# Shaping a nanobody against a helical patch of an integrase

A glutamate stands out at this site on an integrase from the Rhizobium/Agrobacterium group: it is a charged residue on a helix, right beside a cluster of hydrophobic side chains. The binder facing it is a 126-residue nanobody (VHH). All structures and effects on binding described here are computed, not measured.

Target sequence: MSRLAKLEKAWVKASAEERLLFLKRVATQDVDLWSAIDPDRQQLIADGRYLLPSTVTRIERIMAKRSIRPDEVTAEIGFPGEGKTLIRALAKGASLRLAMVKALDAWLKRQALRGS

Starting nanobody: QVQLQESGGGLVAAGGSLRLSCAASGNIGAFGSLGWYRQAPGKERELVASINYEDSTYYADSVKGRFTISRDNAKNTVYLAMASLKPEDTAVYYCAAGLSWGRSRGPLRPEDVDYWGQGTQVTVSS

This is the structural model for those sequences.
């Protein structure tokens, strides 16, 4: 039996609660795959001017993986010199301008295309 | 992949000094917190010192006044200066890094450590 067939068989037998937990884990562990499956199901990265906690985590992981600082992130998104602004949003939940939120959203999509 | 490599461990007489270094393969400015843990034989790994993105520091009570954590972003290195060493300080010392900026205002807790170094042995002879 193929690995896909085994997954499908397990899915059919799983309870609604098990399916929900599985999808939550997959969405958390493989955000790029999830986005590729349903690109019209856009994930909000922020509540208005405030980044969601999941977005903060995504940015932190990208910074570590690419070895870049917050001021390098802001330079890449067209807001050079705004490193402290991003730091306050990451560390203290401070608000960002909507233009910066939009630029971060685009930046996060570009990071997904760079790899897993 | 981020890698942390400790150096500066060794054998030293009680009352002596050592400075541990931790070189990162990536930019230490990309982490919310950096720190040093230690593990003595038969004991649990414990936080010794940590430093966050604002240079706010934490020290275990057993090392306060004797140990100093610092970082040099230009050299991409975290340091632990250890003075007035005691036999009780004998342990493997681990460099640790945490990605979270939001959970970096307190001590670097073990659950917030994302990367560990391989460790360097410090032995303090009586």
């Amino acid at each position: 039996m193929s690995r896909l067939a085994k997954l499908e068989k397990a899915w059919v037998k799983a309870s609604a609660e098990e399916r929900l937990l599985f999808l939550k884990r997959v969405a958390t562990q493989d955000v790029d795959l999830w986005s590729a499956i349903d690109p019209d199901r856009q994930q909000l990265i922020a509540d208005g001017r405030y980044l969601l906690p999941s977005t903060v985590t995504r940015i932190e992981r990208i910074m570590a993986k690419r070895s870049i600082r917050p001021d390098e992130v802001t330079a890449e998104i067209g807001f050079p010199g705004e490193g402290k602004t991003l730091i306050r949003a990451l560390a203290k939940g401070a608000s960002l301008r909507l233009a910066m939120v939009k630029a971060l959203d685009a930046w996060l999509k570009r990071q997904a295309l760079r790899g897993s | 992949q981020v890698q942390l490599q400790e150096s500066g461990g060794g054998l030293v007489a009680a009352g002596g000094s050592l400075r541990l270094s931790c070189a990162a393969s990536g930019n230490i400015g990309a982490f919310g917190s950096l720190g040093w843990y230690r593990q003595a034989p038969g004991k649990e790994r414990e936080l010794v010192a940590s430093i966050n993105y604002e240079d706010s520091t934490y020290y275990a009570d057993s090392v306060k006044g004797r140990f100093t954590i610092s970082r040099d972003n230009a050299k991409n290195t975290v340091y632990l200066a250890m003075a007035s060493l005691k036999p009780e300080d004998t342990a493997v010392y681990y460099c640790a890094a945490g990605l979270s900026w939001g959970r970096s205002r307190g001590p670097l807790r073990p659950e917030d450590v994302d990367y560990w170094g391989q460790g360097t042995q410090v032995t303090v002879s009586s």

Numbering runs sequentially along each chain, rather than by an antibody scheme. The glutamate is target Glu60. In the starting model, binder Trp101 in CDR3 makes a backbone hydrogen bond to it and nestles among target Glu60, Met63, Pro70, Ile87, Leu90 and Ala91. Nearby, binder Leu99 rests on target Arg61 and Ala64. From CDR1, Asn27 meets target Ser67, and Ala30 meets Met63 and Ser67. From CDR2, Tyr53 covers target Ile87 and Ala91.

## Trial 1: G26Y/R105K

G26Y/R105K makes predicted binding weaker. Beforehand, Gly26 in CDR1 only grazes target Ser67, and Arg105 in CDR3 grazes target Ala91 and Lys92. The variant cannot be placed reliably, so there are no new contacts to read. Lysine keeps the charge, whereas tyrosine adds bulk and removes glycine's backbone freedom, but either could be responsible. The starting design remains the running best.

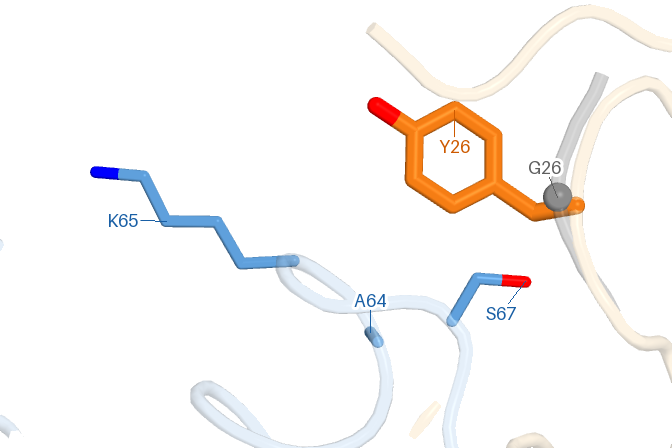
G26Y near target Ala64, Lys65 and Ser67, with the old side chain gray, the new one orange and target residues blue. Dashes in these pictures mark polar contacts in a single prediction; some don't hold up in repeat predictions, and the text doesn't count them.

## Trial 2: A30Q/E54Q

A30Q/E54Q is predicted to weaken binding to the target greatly. Binder Ala30 sits against target Met63 and Ser67, while Glu54 in CDR2 has no consistent partner. No dependable complex emerges for the variant, and it is dropped. Glutamine may be too long for the alanine's space, though losing the charge at 54 could also matter.

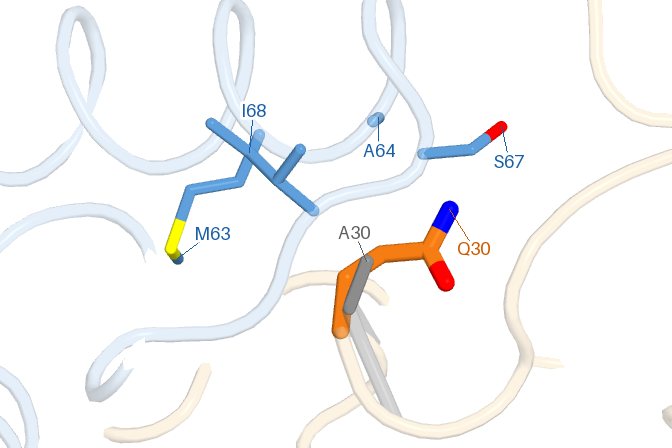
A30Q beside target Met63, Ala64, Ser67 and Ile68.

## Trial 3: G26R/F31V

As a result of G26R/F31V, predicted affinity decreases. In CDR1, Arg26 now leans on target Ser67, which glycine hardly reaches, while Val31 loses the phenylalanine's faint contact with target Ala64. Perhaps the loop's shape depends on the flexible glycine or the aromatic ring, and the added contact cannot compensate. Neither replacement is kept.

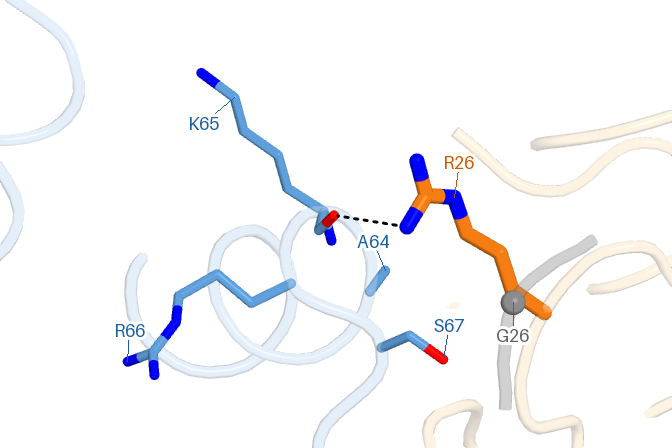
G26R with target Ala64, Lys65, Arg66 and Ser67.

## Trial 4: L99T

If the binder is given L99T, it is expected to bind the target better. Leucine at this CDR3 position touches target Arg61 and Ala64, and threonine keeps only Ala64. The contacts alone don't explain the gain. My inference is that a smaller, more polar side chain suits a stretch of helix bearing charged residues. This becomes the running best.

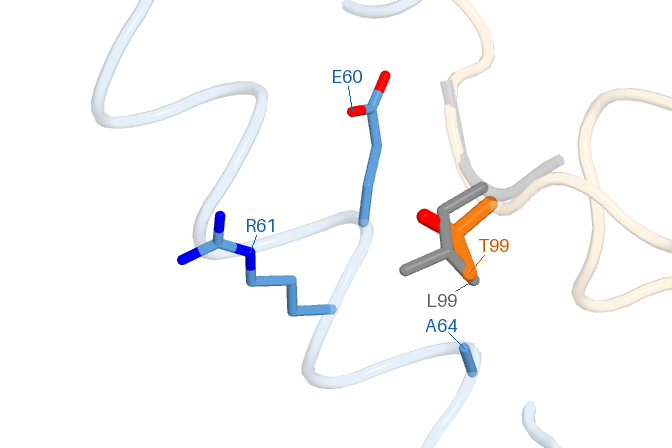
L99T facing target Glu60, Arg61 and Ala64.

## Trial 5: G26T/W101I

I'd call G26T/W101I a heavy loser for predicted binding to the target. Binder Gly26 is marginal to the interface, but Trp101 spans target Glu60 and the hydrophobic cluster. The variant has no trustworthy binding mode and is set aside. Isoleucine is hydrophobic too, yet it cannot cover the area of a flat indole ring. That is my main suspect, although G26T may contribute.

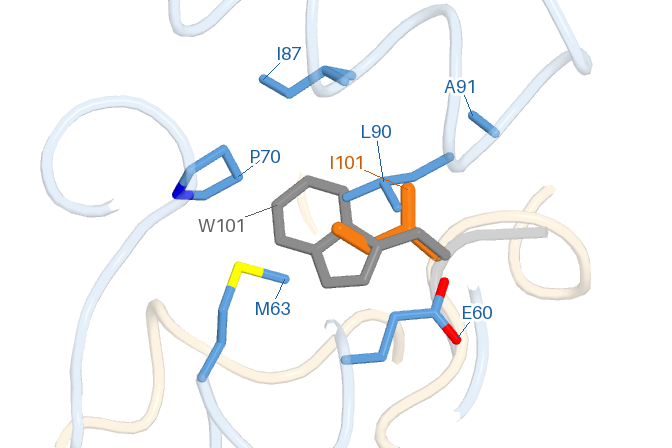
W101I among target Glu60, Met63, Pro70, Ile87, Leu90 and Ala91.

## Trial 6: F31L/R105E

In comparison to the running best, the binder carrying F31L/R105E shows a loss of predicted affinity. Binder Arg105 lies close to target Lys92, another positive charge. Glutamate removes that pairing but only brushes the lysine. Binder Leu31 meets target Ala64 more fully than phenylalanine does. Both changes look harmless or helpful, so the contacts leave the loss unexplained. The running best stands.

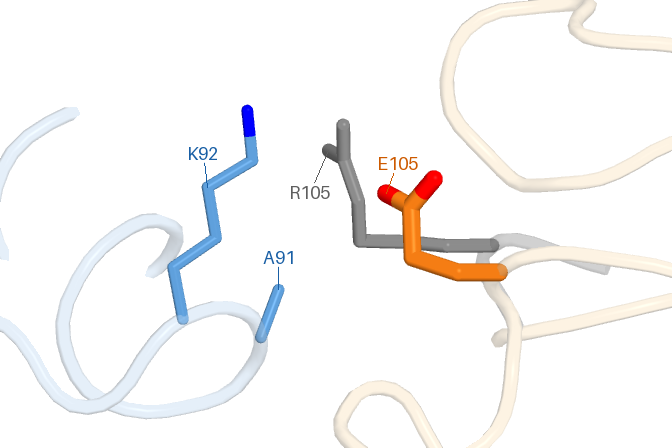
R105E next to target Ala91 and Lys92.

## Trial 7: F31L/E54Y

F31L/E54Y makes modelled binding much weaker. In the running best, binder Phe31 lightly touches target Ala64, and binder Glu54 just reaches target Lys92. The variant's placement is uncertain, and it is discarded. Tyrosine removes a negative charge near that lysine, which may be costly. However, every variant lacking Phe31 has also lost ground, so the blame cannot be assigned.

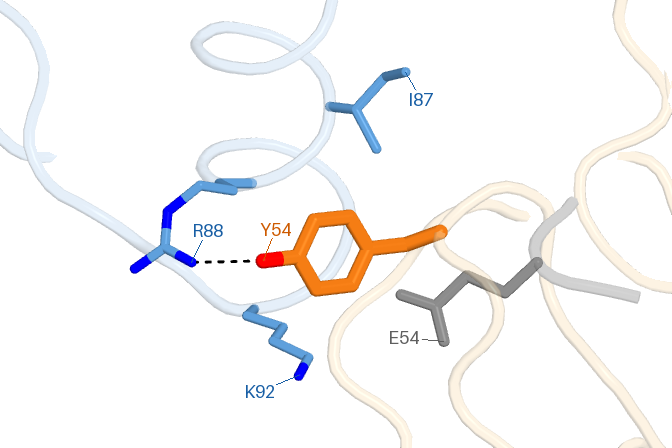
E54Y near target Ile87, Arg88 and Lys92.

## Trial 8: G102T

G102T leaves predicted binding to the target essentially unchanged. In CDR3, Thr102 keeps glycine's backbone hydrogen bond to target Glu60 and adds a hydrogen bond to the backbone of target Leu90. Elsewhere, binder Asn27 loses a backbone hydrogen bond to target Ser67, so gain and loss may cancel. The running best still carries only L99T.

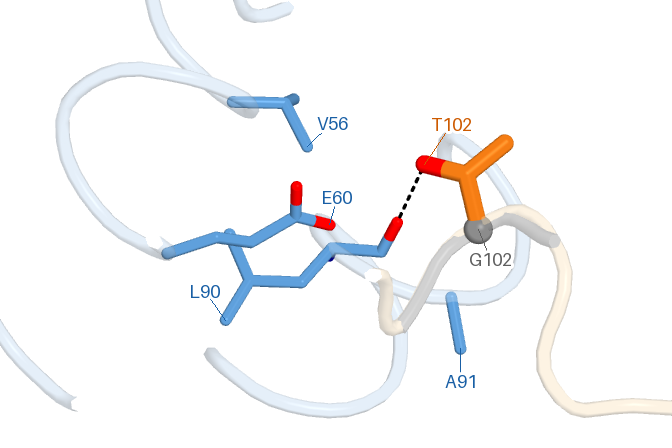
G102T with target Val56, Glu60, Leu90 and Ala91.

## Trial 9: G102T/R105N

As a result of G102T/R105N, computed affinity increases. Binder Thr102 again bonds to target Glu60 and Leu90. Binder Asn105 removes the positive charge beside target Lys92 and forms a hydrogen bond to the backbone of target Ala91.

Since G102T alone is neutral, R105N makes the difference, at least with Thr102 present. A short, neutral amide can donate a hydrogen bond without bringing a charge, which neither the lysine nor the glutamate tried earlier can offer. Both replacements are carried forward.

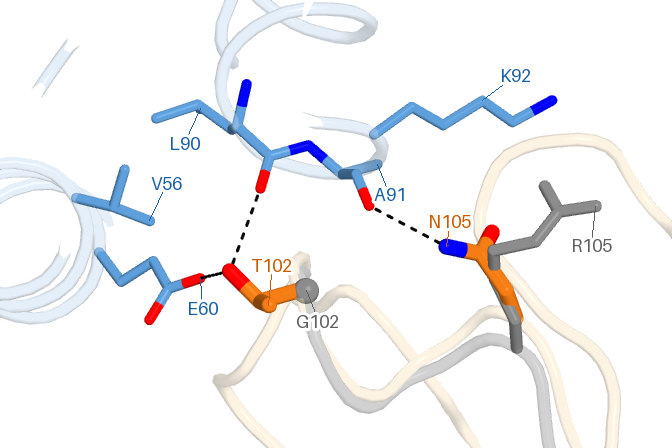
G102T/R105N alongside target Val56, Glu60, Leu90, Ala91 and Lys92.

## Trial 10: N27D/G29E

Given N27D/G29E, the binder is expected to bind the target far worse. In CDR1, Asn27 lies against target Ser67 and Arg69. Asp27 forms a salt bridge with Arg69 but also approaches the negative target Glu72. Binder Glu29 presses on Arg69, where glycine only skims Arg69 and Pro70, and binder Ala30 loses its contact with Ser67.

A new salt bridge is evidently no guarantee. The loop may shift when Gly29 gains a side chain, or become too acidic near Glu72. The pair is rejected.

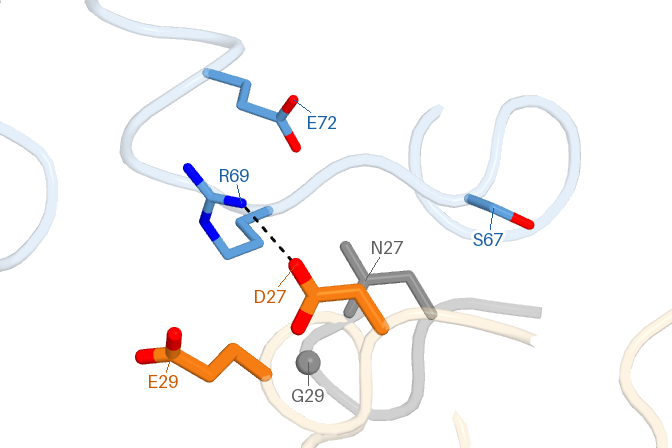
N27D/G29E opposite target Ser67, Arg69 and Glu72.

## Trial 11: Y53I/T99I

I'd call Y53I/T99I a big loser for modelled binding. Binder Tyr53 covers target Ile87 and Ala91, and binder Thr99 sits on target Ala64. With isoleucine at both, no convincing complex is found. Position 53 loses its broad ring and position 99 its hydroxyl, and either loss could hurt. Neither replacement goes forward.

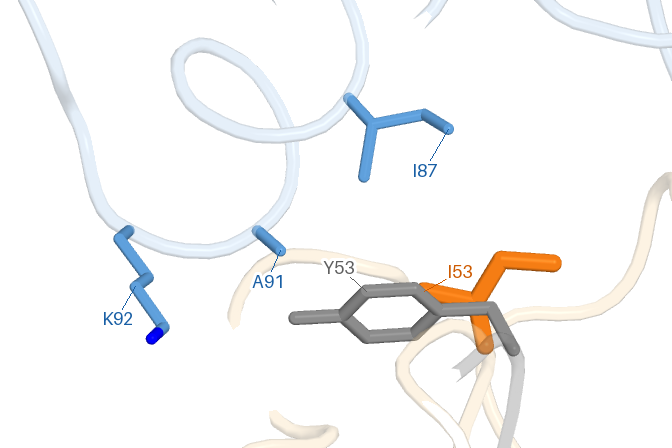
Y53I by target Ile87, Ala91 and Lys92.

## Trial 12: N27Y/Y53I

In comparison to the running best, the binder carrying N27Y/Y53I shows a large loss of predicted affinity. A bulky ring replaces binder Asn27 beside target Ser67 and Arg69, while the ring over target Ile87 and Ala91 disappears. The new contacts cannot be read with confidence, and the variant is dropped. Y53I is common to this trial and the previous one, which suggests that Tyr53 matters without isolating it.

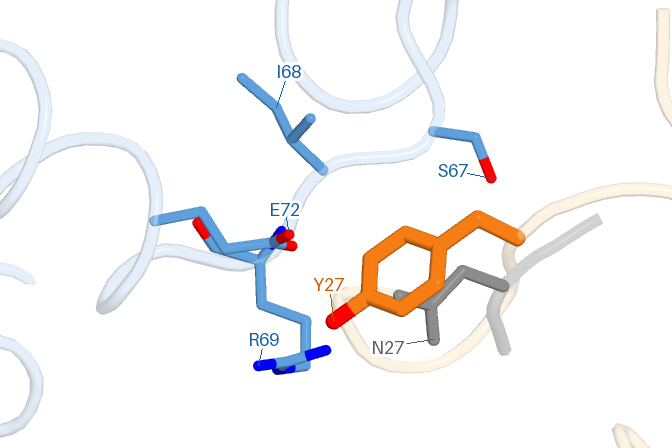
N27Y, with the variant laid onto the earlier design's pose, near target Ser67, Ile68, Arg69 and Glu72.

## Trial 13: N27D/S104A

N27D/S104A makes predicted binding stronger. Binder Asp27 stays against target Arg69, adding a salt bridge to it and a backbone hydrogen bond to target Ser67, despite the nearby Glu72. Position 104 in CDR3 has no lasting target contact as serine or alanine.

Aspartate, which adds charge while keeping asparagine's shape, is the likelier contributor, though S104A could act indirectly. This also casts suspicion on G29E in trial 10. Both replacements join the running best.

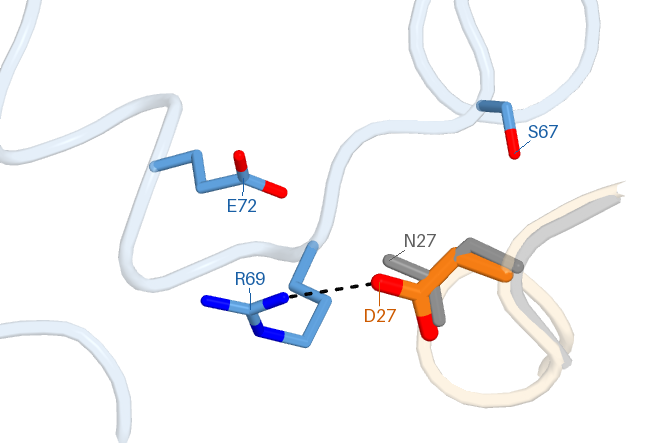
N27D with target Ser67, Arg69 and Glu72.

## Trial 14: S56D/V113A

S56D/V113A is predicted to strengthen binding to the target. Neither position 56 in CDR2 nor position 113 in CDR3 touches the target consistently, before or after, so contacts offer no explanation. Longer-range electrostatics or altered loop shape are possible, but those are guesses. Both replacements are kept.

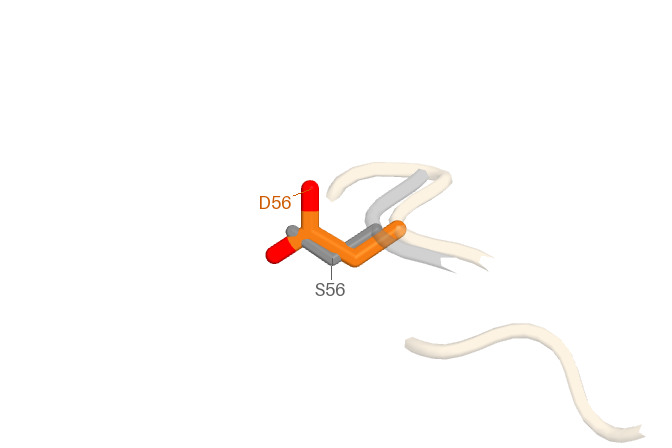
S56D, with no target residue close enough to be drawn.

## Trial 15: S100N/W101F

As a result of S100N/W101F, predicted affinity decreases sharply. Binder Ser100 only grazes target Glu60, whereas Trp101 engages both Glu60 and the hydrophobic cluster. The variant settles into no reliable pose and is not kept. Phenylalanine is aromatic but smaller than tryptophan. Together with the isoleucine result, this suggests that the patch needs the whole indole, although each trial includes another replacement.

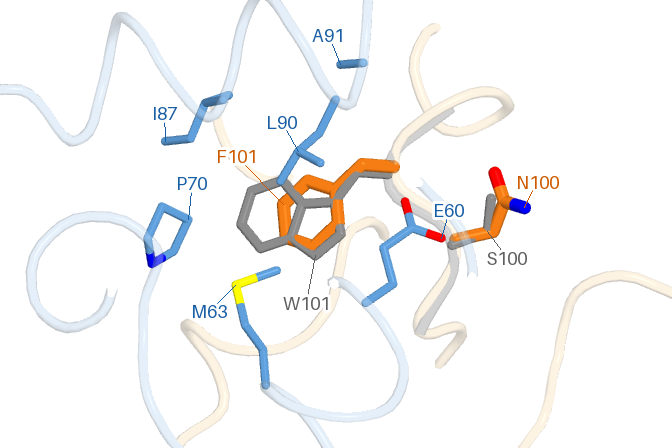
S100N/W101F amid target Glu60, Met63, Pro70, Ile87, Leu90 and Ala91.

## Trial 16: D27N/T99L

If the binder is given D27N/T99L, it is expected to bind the target much worse. Both replacements restore starting residues. Binder Asn27 touches target Ser67 and Arg69 but gives up the salt bridge and backbone hydrogen bond. Binder Leu99 still meets target Ala64, while binder Thr102 loses its backbone hydrogen bond to target Glu60, perhaps through a shift in CDR3. The result agrees with trials 4 and 13, and Asp27 and Thr99 stay.

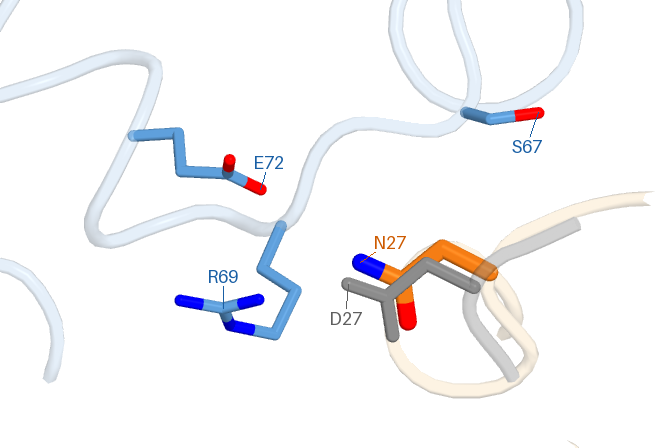
D27N beside target Ser67, Arg69 and Glu72.

## The overall best design

The best design comes from trial 14 and carries N27D/S56D/L99T/G102T/S104A/R105N/V113A. It is predicted to bind far better than the start, with a confidently modelled interface.

Final sequence: QVQLQESGGGLVAAGGSLRLSCAASGDIGAFGSLGWYRQAPGKERELVASINYEDDTYYADSVKGRFTISRDNAKNTVYLAMASLKPEDTAVYYCAAGTSWTRANGPLRPEDADYWGQGTQVTVSS

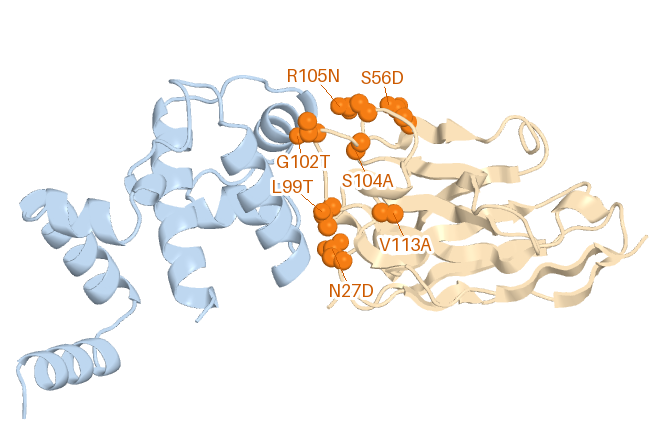
The whole final complex, with the target pale blue, the binder pale orange and side chains that differ from the start as orange spheres.

## What this target wants from a binder

The predictions favor an aromatic core. Binder Trp101 lies across target Glu60 and the hydrophobic cluster, while binder Tyr53 covers target Ile87 and Ala91.

Around that core, they favor compact polar side chains in CDR3: threonine at 99 against target Ala64, and asparagine at 105 bonding to the backbone of target Ala91. Binder Thr102 bonds to target Glu60 and Leu90, though it brings no gain alone. At the edges, binder acids meet target bases, with Asp27 bridging to Arg69 and Glu54 to Lys92 in the final model. The binder's small Ala30 fits against target Ser67 and Ile68.

The predictions discourage shrinking the binder's aromatics at 31, 53 or 101, enlarging Gly26, Gly29 or Ala30, and removing the acid at 54, although all of that evidence comes from paired replacements. The better isolated lessons are to prefer threonine to leucine at 99 and, with Thr102 in place, to avoid arginine at 105 beside target Lys92.